A binder for this site, on a T9SS type B sorting domain-containing protein from Flavobacterium sp., faces a mixed chemical problem. The target's strands and loops display aromatic and aliphatic side chains right beside charged and polar ones. Covering nonpolar surface is generally favorable, but stripping water from a charge is costly unless a partner replaces it.

Target sequence: CPKTRTITVTASDKATITSVNVVDLTTPNSITVYVTGAGNYVYTLDDINGLYQNENVFANVSAGIHTVYIKDLNGCGVVPKEVAVLGIPDYFTPNGDGYNDYWNIKGANSSLNSKTIIYIFDRFCKLIKQITKNSQGWNVNFNNQALPATDYWYSIELGDGRIVKGHFALKR

The binder is a nanobody, which starts as: DVQLQASGGGSVQAGGSLRLSCVASQNDISDMPVGWYRQVPGSQRERVALISLGEIYYAGSVEGRFTISRDNAKNSIYLQMNNLKPEDSAVYYCRAFNIFDYWGQGTQVTVSS

Computed backbone of the complex, before any changes:
Amino acid sequence: CPKTRTITVTASDKATITSVNVVDLTTPNSITVYVTGAGNYVYTLDDINGLYQNENVFANVSAGIHTVYIKDLNGCGVVPKEVAVLGIPDYFTPNGDGYNDYWNIKGANSSLNSKTIIYIFDRFCKLIKQITKNSQGWNVNFNNQALPATDYWYSIELGDGRIVKGHFALKR
Amino acid sequence: DVQLQASGGGSVQAGGSLRLSCVASQNDISDMPVGWYRQVPGSQRERVALISLGEIYYAGSVEGRFTISRDNAKNSIYLQMNNLKPEDSAVYYCRAFNIFDYWGQGTQVTVSS
């Protein structure tokens, strides 16, 4: 008489990230990560040893560079994914104290920065500064003139093709 | 308000040249950053060339082949395109901007191999 045994095999596979959807430049920001694979995936943000969740969506994400960690509960290893969540400061204080002395966008990674150009205009629509990749940002001390502590307007051409406009305050 | 009128597109063989022109009306654009952008259907608009604060920027794919210029007396923006390649085929848009964006209507460039 033949004997039969049932062997249950649990699939395990590192996640393959197919896309990341970021809703940024808003309140709130969010990250959604889409993966494929044979595993049972859970997700956490920023802390590889933190609390993992089943949902692939992170709500209320701060501006900055984040890392999503994707863990297969059926195996070993964690897949990290760097995610840029953009933010635009609404003021800066260029007084030389080491805090908020420069105005620049937040959360741009190296890929986004390589094509991003920022244009700063005064209230008379005159272009007064442009900021390109790898720039520390705008510090009025480089202009050799004391600029008024008032609003300035920006137009940002992001590396992903978005054009974003708004204003910020120079505070002293 | 600024109105931009682009022209100079057409069909050329690879290795050929074209000169695009963009004439502004209604208001002077002398103090504005200006540029040329291109778009192939289904793709994002690509920055090709830009003049801002006396500095000129080119996309890496066109550097050495394209030249942007402006003539403030004629309120005009130009793009000289030399040694054209099939991958340069697109609709080309001129732009002038401050806190507002002003776009030309586009002019088609087609480069056959």

Every structure here is modeled, and every verdict on binding is a prediction drawn from the modeled interface, not a measurement. Numbering is sequential along each chain and follows no antibody scheme. Residues numbered up to 113 are the binder's, and all those named with higher numbers are the target's. Each design is made from the parent sequence, meaning the best one so far.

## Design 1: Pro33 to Asp, Leu50 to Asp, Tyr57 to Thr

Pro33 in CDR1 rests against target Phe121 and Leu127. In CDR2, Leu50 meets target Tyr119, while Tyr57 has no steady partner. Computed against the parent sequence, these mutations are strongly negative for binding.

No reliable bound arrangement emerges. Two carboxylates facing nonpolar surface are a plausible cause, though no single mutation can be blamed. The parent sequence stays.

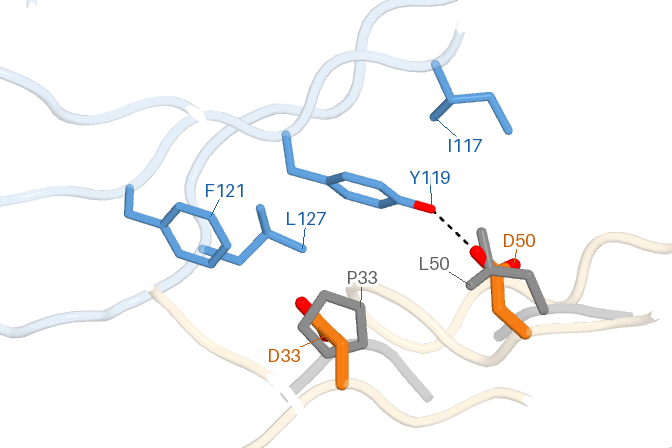
Pro33 to Asp and Leu50 to Asp, with old side chains in gray, new ones in orange, and target Ile117, Tyr119, Phe121 and Leu127 in blue. In every panel, a dashed line is a polar contact in that particular model; the text follows the consensus of the predictions, so the two can differ.

## Design 2: Met32 to Tyr

Met32 in CDR1 makes no lasting contact with the target. The tyrosine variant's predicted binding is on par with that of the parent sequence.

The ring finds no partner either, which probably explains the indifference. Methionine is retained.

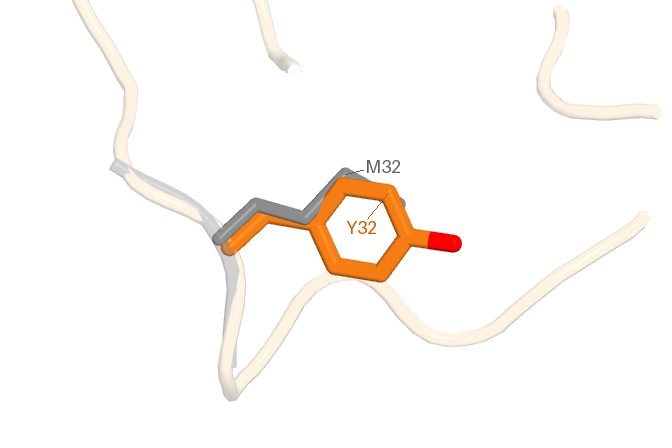
Met32 to Tyr, with no target residue near enough to draw.

## Design 3: Leu50 to Val, Ser52 to Glu, Asn98 to Gln

In CDR2, Leu50 touches target Tyr119 and Ser52 hydrogen-bonds to target Gln130. Asn98 in CDR3 lies against target Phe121 and Cys125, and makes a backbone hydrogen bond to Lys165. With all three mutated, predicted binding worsens sharply.

The complex is too uncertain for its contacts to be read. Shortening one side chain while lengthening two and adding a charge may spoil the fit. None of the mutations is kept.

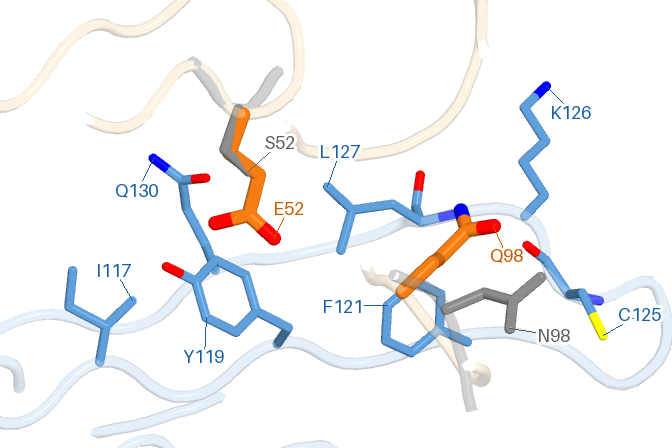
Asn98 to Gln and Ser52 to Glu, overlaid on the parent's pose near target Tyr119, Phe121, Cys125 and Gln130.

## Design 4: Phe100 to Tyr

Phe100 in CDR3 only grazes target Lys165. Carrying tyrosine here, the nanobody is predicted to bind much as the parent sequence does.

The contact remains marginal, so the added hydroxyl seems to have nothing to do. Phenylalanine stays.

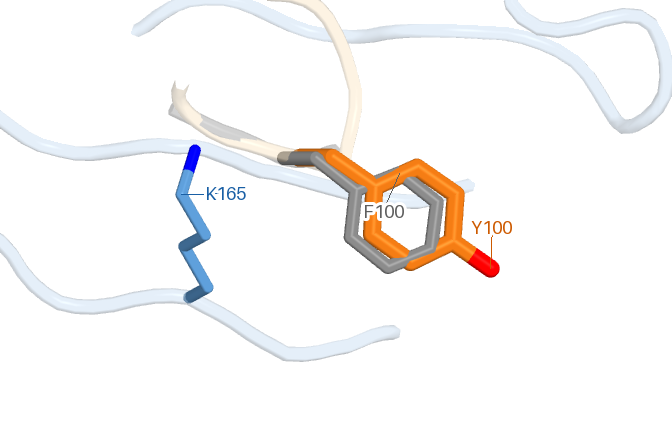
Phe100 to Tyr beside target Lys165.

## Design 5: Ser52 to Gln

Ser52 uses its small hydroxyl to hydrogen-bond with target Gln130. Between the glutamine variant and the parent sequence, the prediction is roughly a tie.

Gln52 hydrogen-bonds to target Tyr119 instead and lies against both Tyr119 and Gln130, while binder Leu50 loses its contact with Tyr119. The gains and losses appear to cancel, and serine is retained.

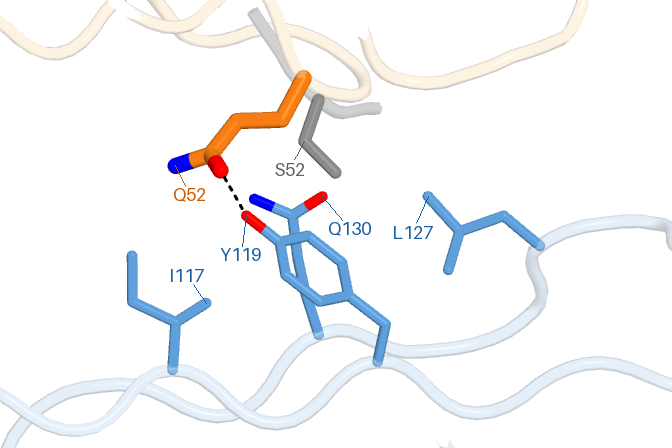
Ser52 to Gln among target Ile117, Tyr119, Leu127 and Gln130.

## Design 6: Asp101 to Gln

Asp101 in CDR3 sits against target Lys165 and forms a salt bridge with it. When glutamine is introduced, predicted binding is weakened.

The neutral amide still touches the lysine but cannot form the ion pair, and the backbone hydrogen bond from binder Asn98 to Lys165 also goes. Together these losses seem to outweigh any relief from binder Arg95 no longer being near that like charge. Aspartate stays.

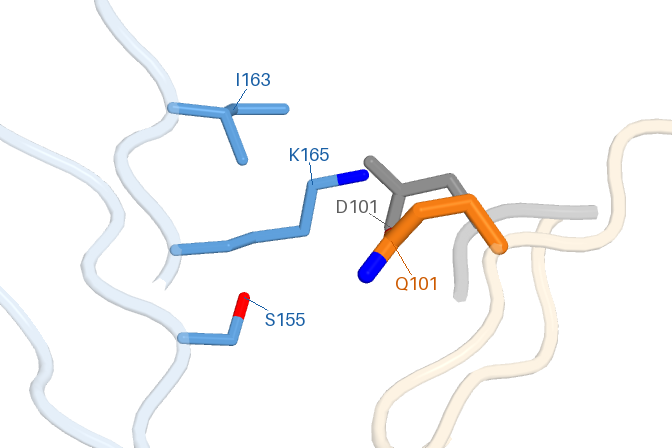
Asp101 to Gln with target Ser155, Ile163 and Lys165.

## Design 7: Leu53 to Asp, Glu55 to Ala, Tyr57 to Glu

All three positions are in CDR2. Leu53 contacts target Leu127 and Gln130, Glu55 brushes Gln130, and Tyr57 has no steady partner. Computed against the parent sequence, the set is positive for binding.

Asp53 gives up the leucine's contacts, Ala55 remains peripheral, and Glu57 now lies against target Ile117. Elsewhere, binder Leu50 reaches target Glu157, and binder Arg95 and Phe97 engage target Ser155, the arginine by a hydrogen bond. Packing of binder Pro33 on Leu127 and of binder Tyr37 on Glu157 is lost. The benefit may come from a small resettling of the whole interface, and no one mutation can take the credit. This becomes the parent sequence.

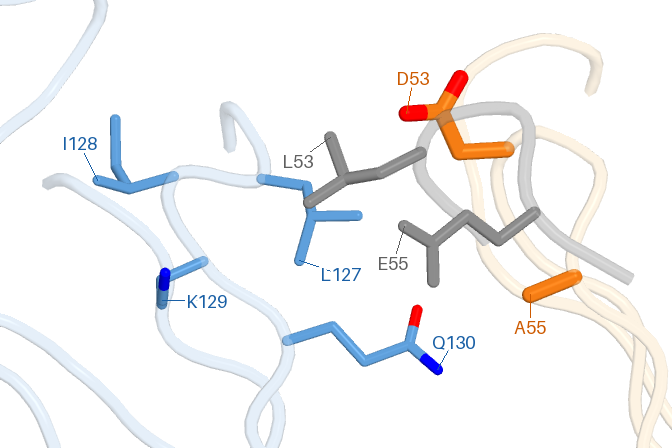
Leu53 to Asp and Glu55 to Ala along target Leu127, Ile128, Lys129 and Gln130.

## Design 8: Ile99 to Pro

Ile99 in CDR3 nestles against target Arg123, Cys125 and Trp153. The proline variant's modeled binding is weaker than that of the parent sequence.

Pro99 keeps Cys125 and Trp153 and trades Arg123 for Phe121, but its neighbor Asn98 loses both Phe121 and the backbone hydrogen bond to Lys165. Proline restricts the backbone and lacks an amide hydrogen, so it probably distorts the loop. Isoleucine stays.

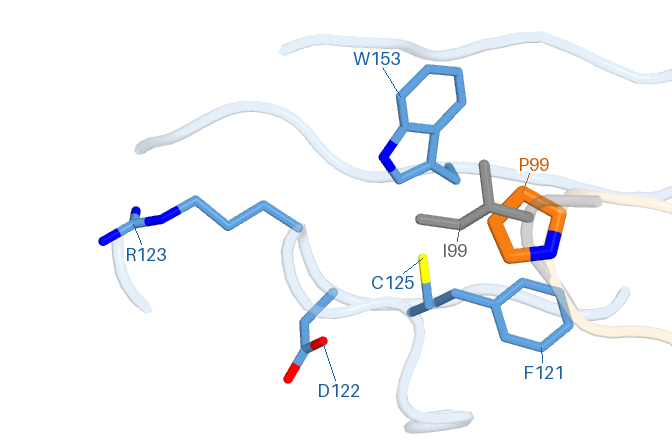
Ile99 to Pro near target Phe121, Arg123, Cys125 and Trp153.

## Design 9: Phe97 to Arg

Phe97 in CDR3 sets its ring against target Tyr119, Phe121 and Ser155. With arginine in its place, predicted binding worsens greatly.

No dependable pose results. The likely trouble is lost aromatic packing, perhaps compounded by a buried positive charge. Phenylalanine is retained.

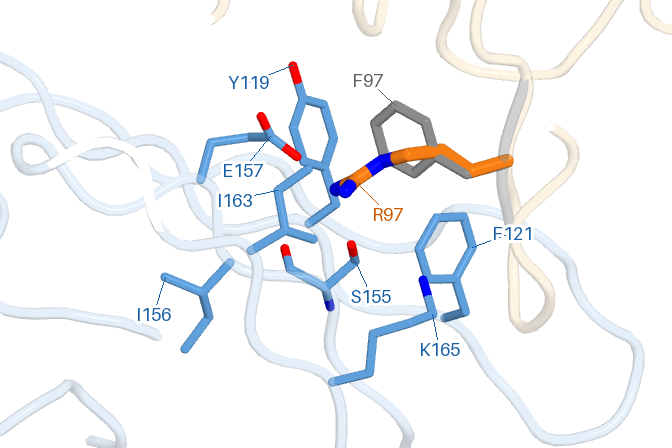
Phe97 to Arg, overlaid on the parent's pose near target Tyr119, Phe121, Ser155, Glu157 and Lys165.

## Design 10: Pro33 to Val

In the current parent sequence, Pro33 touches target Tyr119 and Phe121. Carrying valine, the nanobody is expected to be a stronger binder.

Val33 meets the same two rings. Binder Gln44, in the framework, gains contact with target Gly161, and binder Glu57 with target Thr132. The salt bridge from Asp101 to Lys165 disappears, so that pair is apparently not indispensable. Valine may suit the rings better or let CDR1 relax, but the contacts do not settle the reason. This becomes the parent sequence.

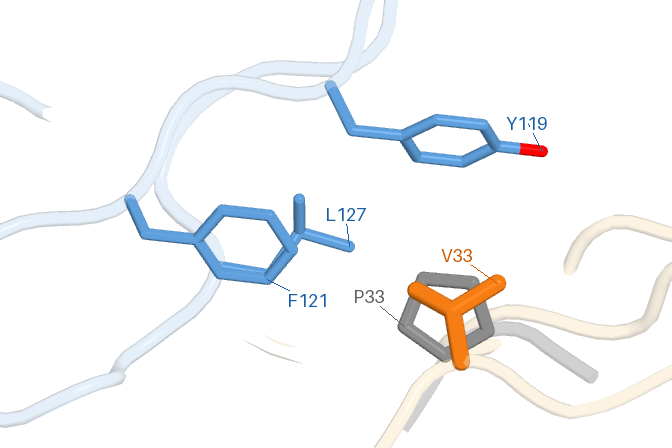
Pro33 to Val against target Tyr119, Phe121 and Leu127.

## Design 11: Ser52 to Thr, Ala55 to Leu, Asn98 to Asp

Ser52 hydrogen-bonds to target Gln130, Ala55 skims the same residue, and Asn98 engages target Phe121, Cys125 and Lys165. The predicted advantage goes to the parent sequence, by a wide margin.

Thr52 loses the hydrogen bond, Leu55 finds no partner, and Asp98 keeps the asparagine's contacts. Binder Glu57 picks up a hydrogen bond to Gln130, but packing is lost elsewhere, including Val33 on target Tyr119. A disturbed CDR2 or a new charge beside Phe121 could be responsible, and this design cannot separate them. All three mutations are dropped.

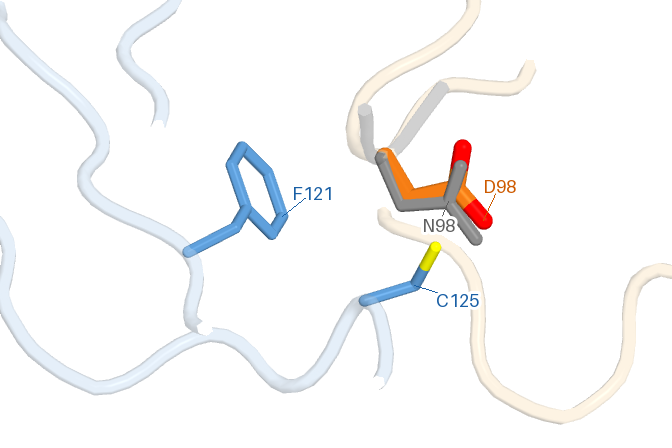
Asn98 to Asp beside target Phe121 and Cys125.

## Design 12: Leu50 to Glu, Asp53 to Ile, Asn98 to Ile

Leu50 lies against target Tyr119 and Glu157, Asp53 hardly reaches target Leu127, and Asn98 engages Phe121, Cys125 and Lys165. When these mutations enter the parent sequence, predicted binding is severely weakened.

There is no trustworthy complex to inspect. Repulsion between Glu50 and target Glu157 is one candidate, although either isoleucine may contribute. The parent sequence stands.

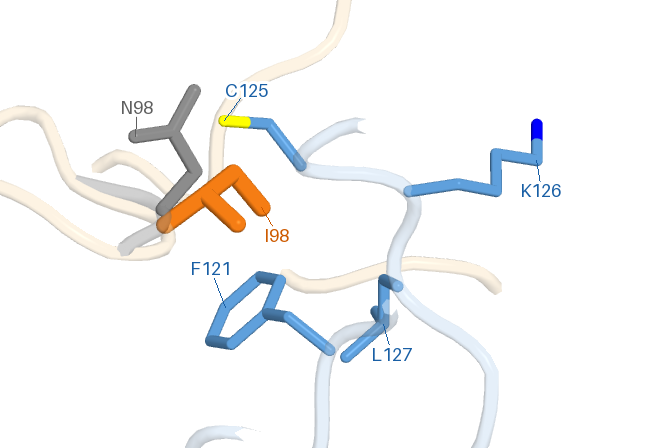
Asn98 to Ile, overlaid on the parent's pose near target Phe121, Cys125, Lys126 and Leu127.

## Design 13: Val33 to Leu

Val33 rests on target Tyr119 and Phe121. Computed against the parent sequence, leucine is negative for binding.

Leu33 reaches target Leu127 as well, and the Asp101 salt bridge returns. However, binder Leu50 leaves Glu157, and binder Glu57 exchanges its packing on Ile117 and Thr132 for a hydrogen bond to Gln130. The extra bulk may nudge CDR2 out of place. Valine stays.

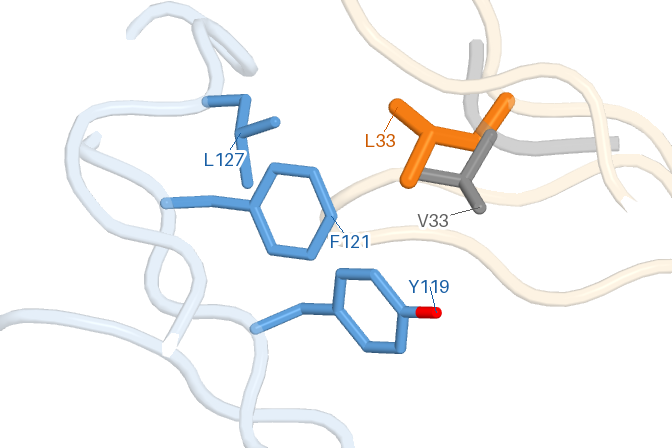
Val33 to Leu against target Tyr119, Phe121 and Leu127.

## Design 14: Phe97 to Asn

Phe97 still covers target Tyr119, Phe121 and Ser155. The asparagine variant's predicted binding is far weaker than that of the parent sequence.

Asn97 scarcely reaches those residues, and binder Val33, Tyr37 and Gln44 lose packing too. Since a long cation and a short amide both fare badly, the position probably needs a large nonpolar surface. Phenylalanine is kept.

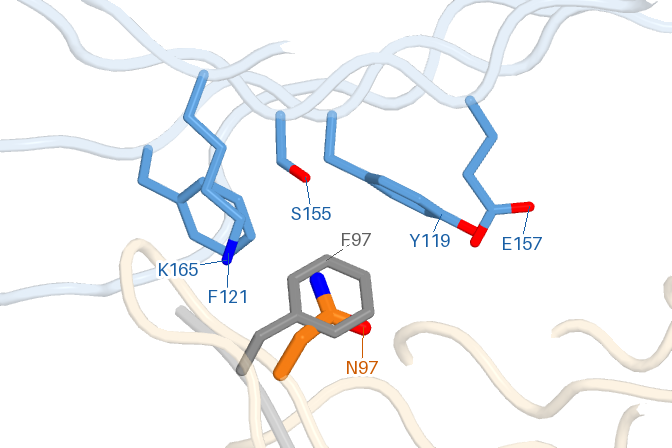
Phe97 to Asn near target Tyr119, Phe121 and Ser155.

## Design 15: Ile99 to Pro with Val33 present

Ile99 contacts target Arg123, Cys125 and Trp153 as before, but the parent sequence now carries Val33. With proline at position 99, predicted binding worsens steeply.

Pro99 again swaps Arg123 for Phe121. The Gln44 and Glu57 contacts that arrived with Val33 vanish, although the Asp101 salt bridge reappears. A penalty in both backgrounds suggests that proline itself suits this position poorly. Isoleucine remains.

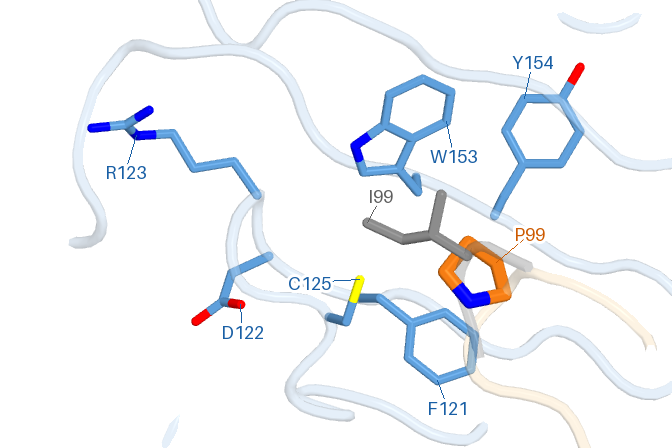
Ile99 to Pro among target Phe121, Arg123, Cys125, Trp153 and Tyr154.

## Design 16: Leu50 to Val, Asn98 to Ser, Phe100 to Tyr

Leu50 touches target Tyr119 and Glu157, Asn98 engages Phe121, Cys125 and Lys165, and Phe100 now rests on Cys125. Carrying these mutations, the nanobody is expected to bind more weakly than the parent sequence.

Val50 only grazes Tyr119, Ser98 preserves the asparagine's contacts, and Tyr100 leaves Cys125. Thinner packing is a reasonable explanation, though the effects are not isolated. None of the mutations is adopted.

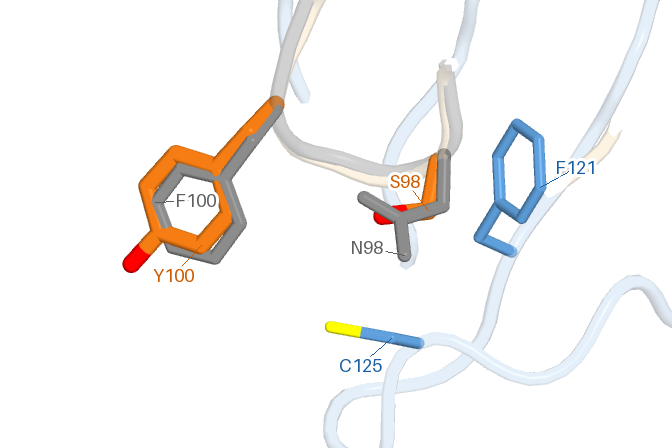
Asn98 to Ser and Phe100 to Tyr beside target Phe121 and Cys125.

## What this target asks of a binder

The best sequence is that of design 10, which carries Pro33 to Val, Leu53 to Asp, Glu55 to Ala and Tyr57 to Glu. Its predicted binding is far better than that of the starting nanobody, and its interface is modeled with moderate confidence.

Final sequence: DVQLQASGGGSVQAGGSLRLSCVASQNDISDMVVGWYRQVPGSQRERVALISDGAIEYAGSVEGRFTISRDNAKNSIYLQMNNLKPEDSAVYYCRAFNIFDYWGQGTQVTVSS

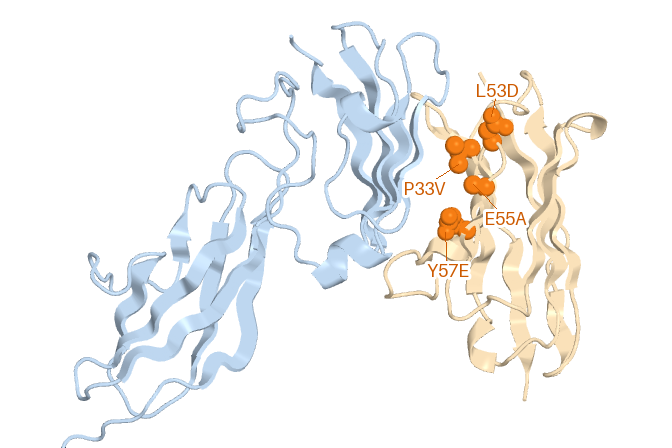
The whole final complex, with the target in pale blue, the binder in pale orange, and side chains that differ from the start as orange spheres.

The predictions favor well-fitted nonpolar cover for target Tyr119 and Phe121: an aromatic ring at binder position 97, and valine over proline or leucine at 33. They also favor isoleucine over proline at 99, against target Arg123, Cys125 and Trp153. Leu50 and Asn98 look worth keeping, and Asp53, Ala55 and Glu57 are favored as a set, but the evidence for all of these comes from combined mutations.

Around this core, the models place polar partners. Binder Tyr37, Arg47 and Arg95 surround target Glu157, while Trp103 covers target Ile163, though none of these is tested by mutation. Aspartate is preferred to glutamine at 101, near target Lys165, and either serine or glutamine serves at 52, near target Gln130. Tyrosine alone at 32 or 100 offers no predicted gain.

The predictions argue against polar or charged replacements for Phe97, proline at 99 and extra bulk at 33. More tentatively, they disfavor carboxylates at 33, 50 or 98, where the binder faces the target's aromatic rings.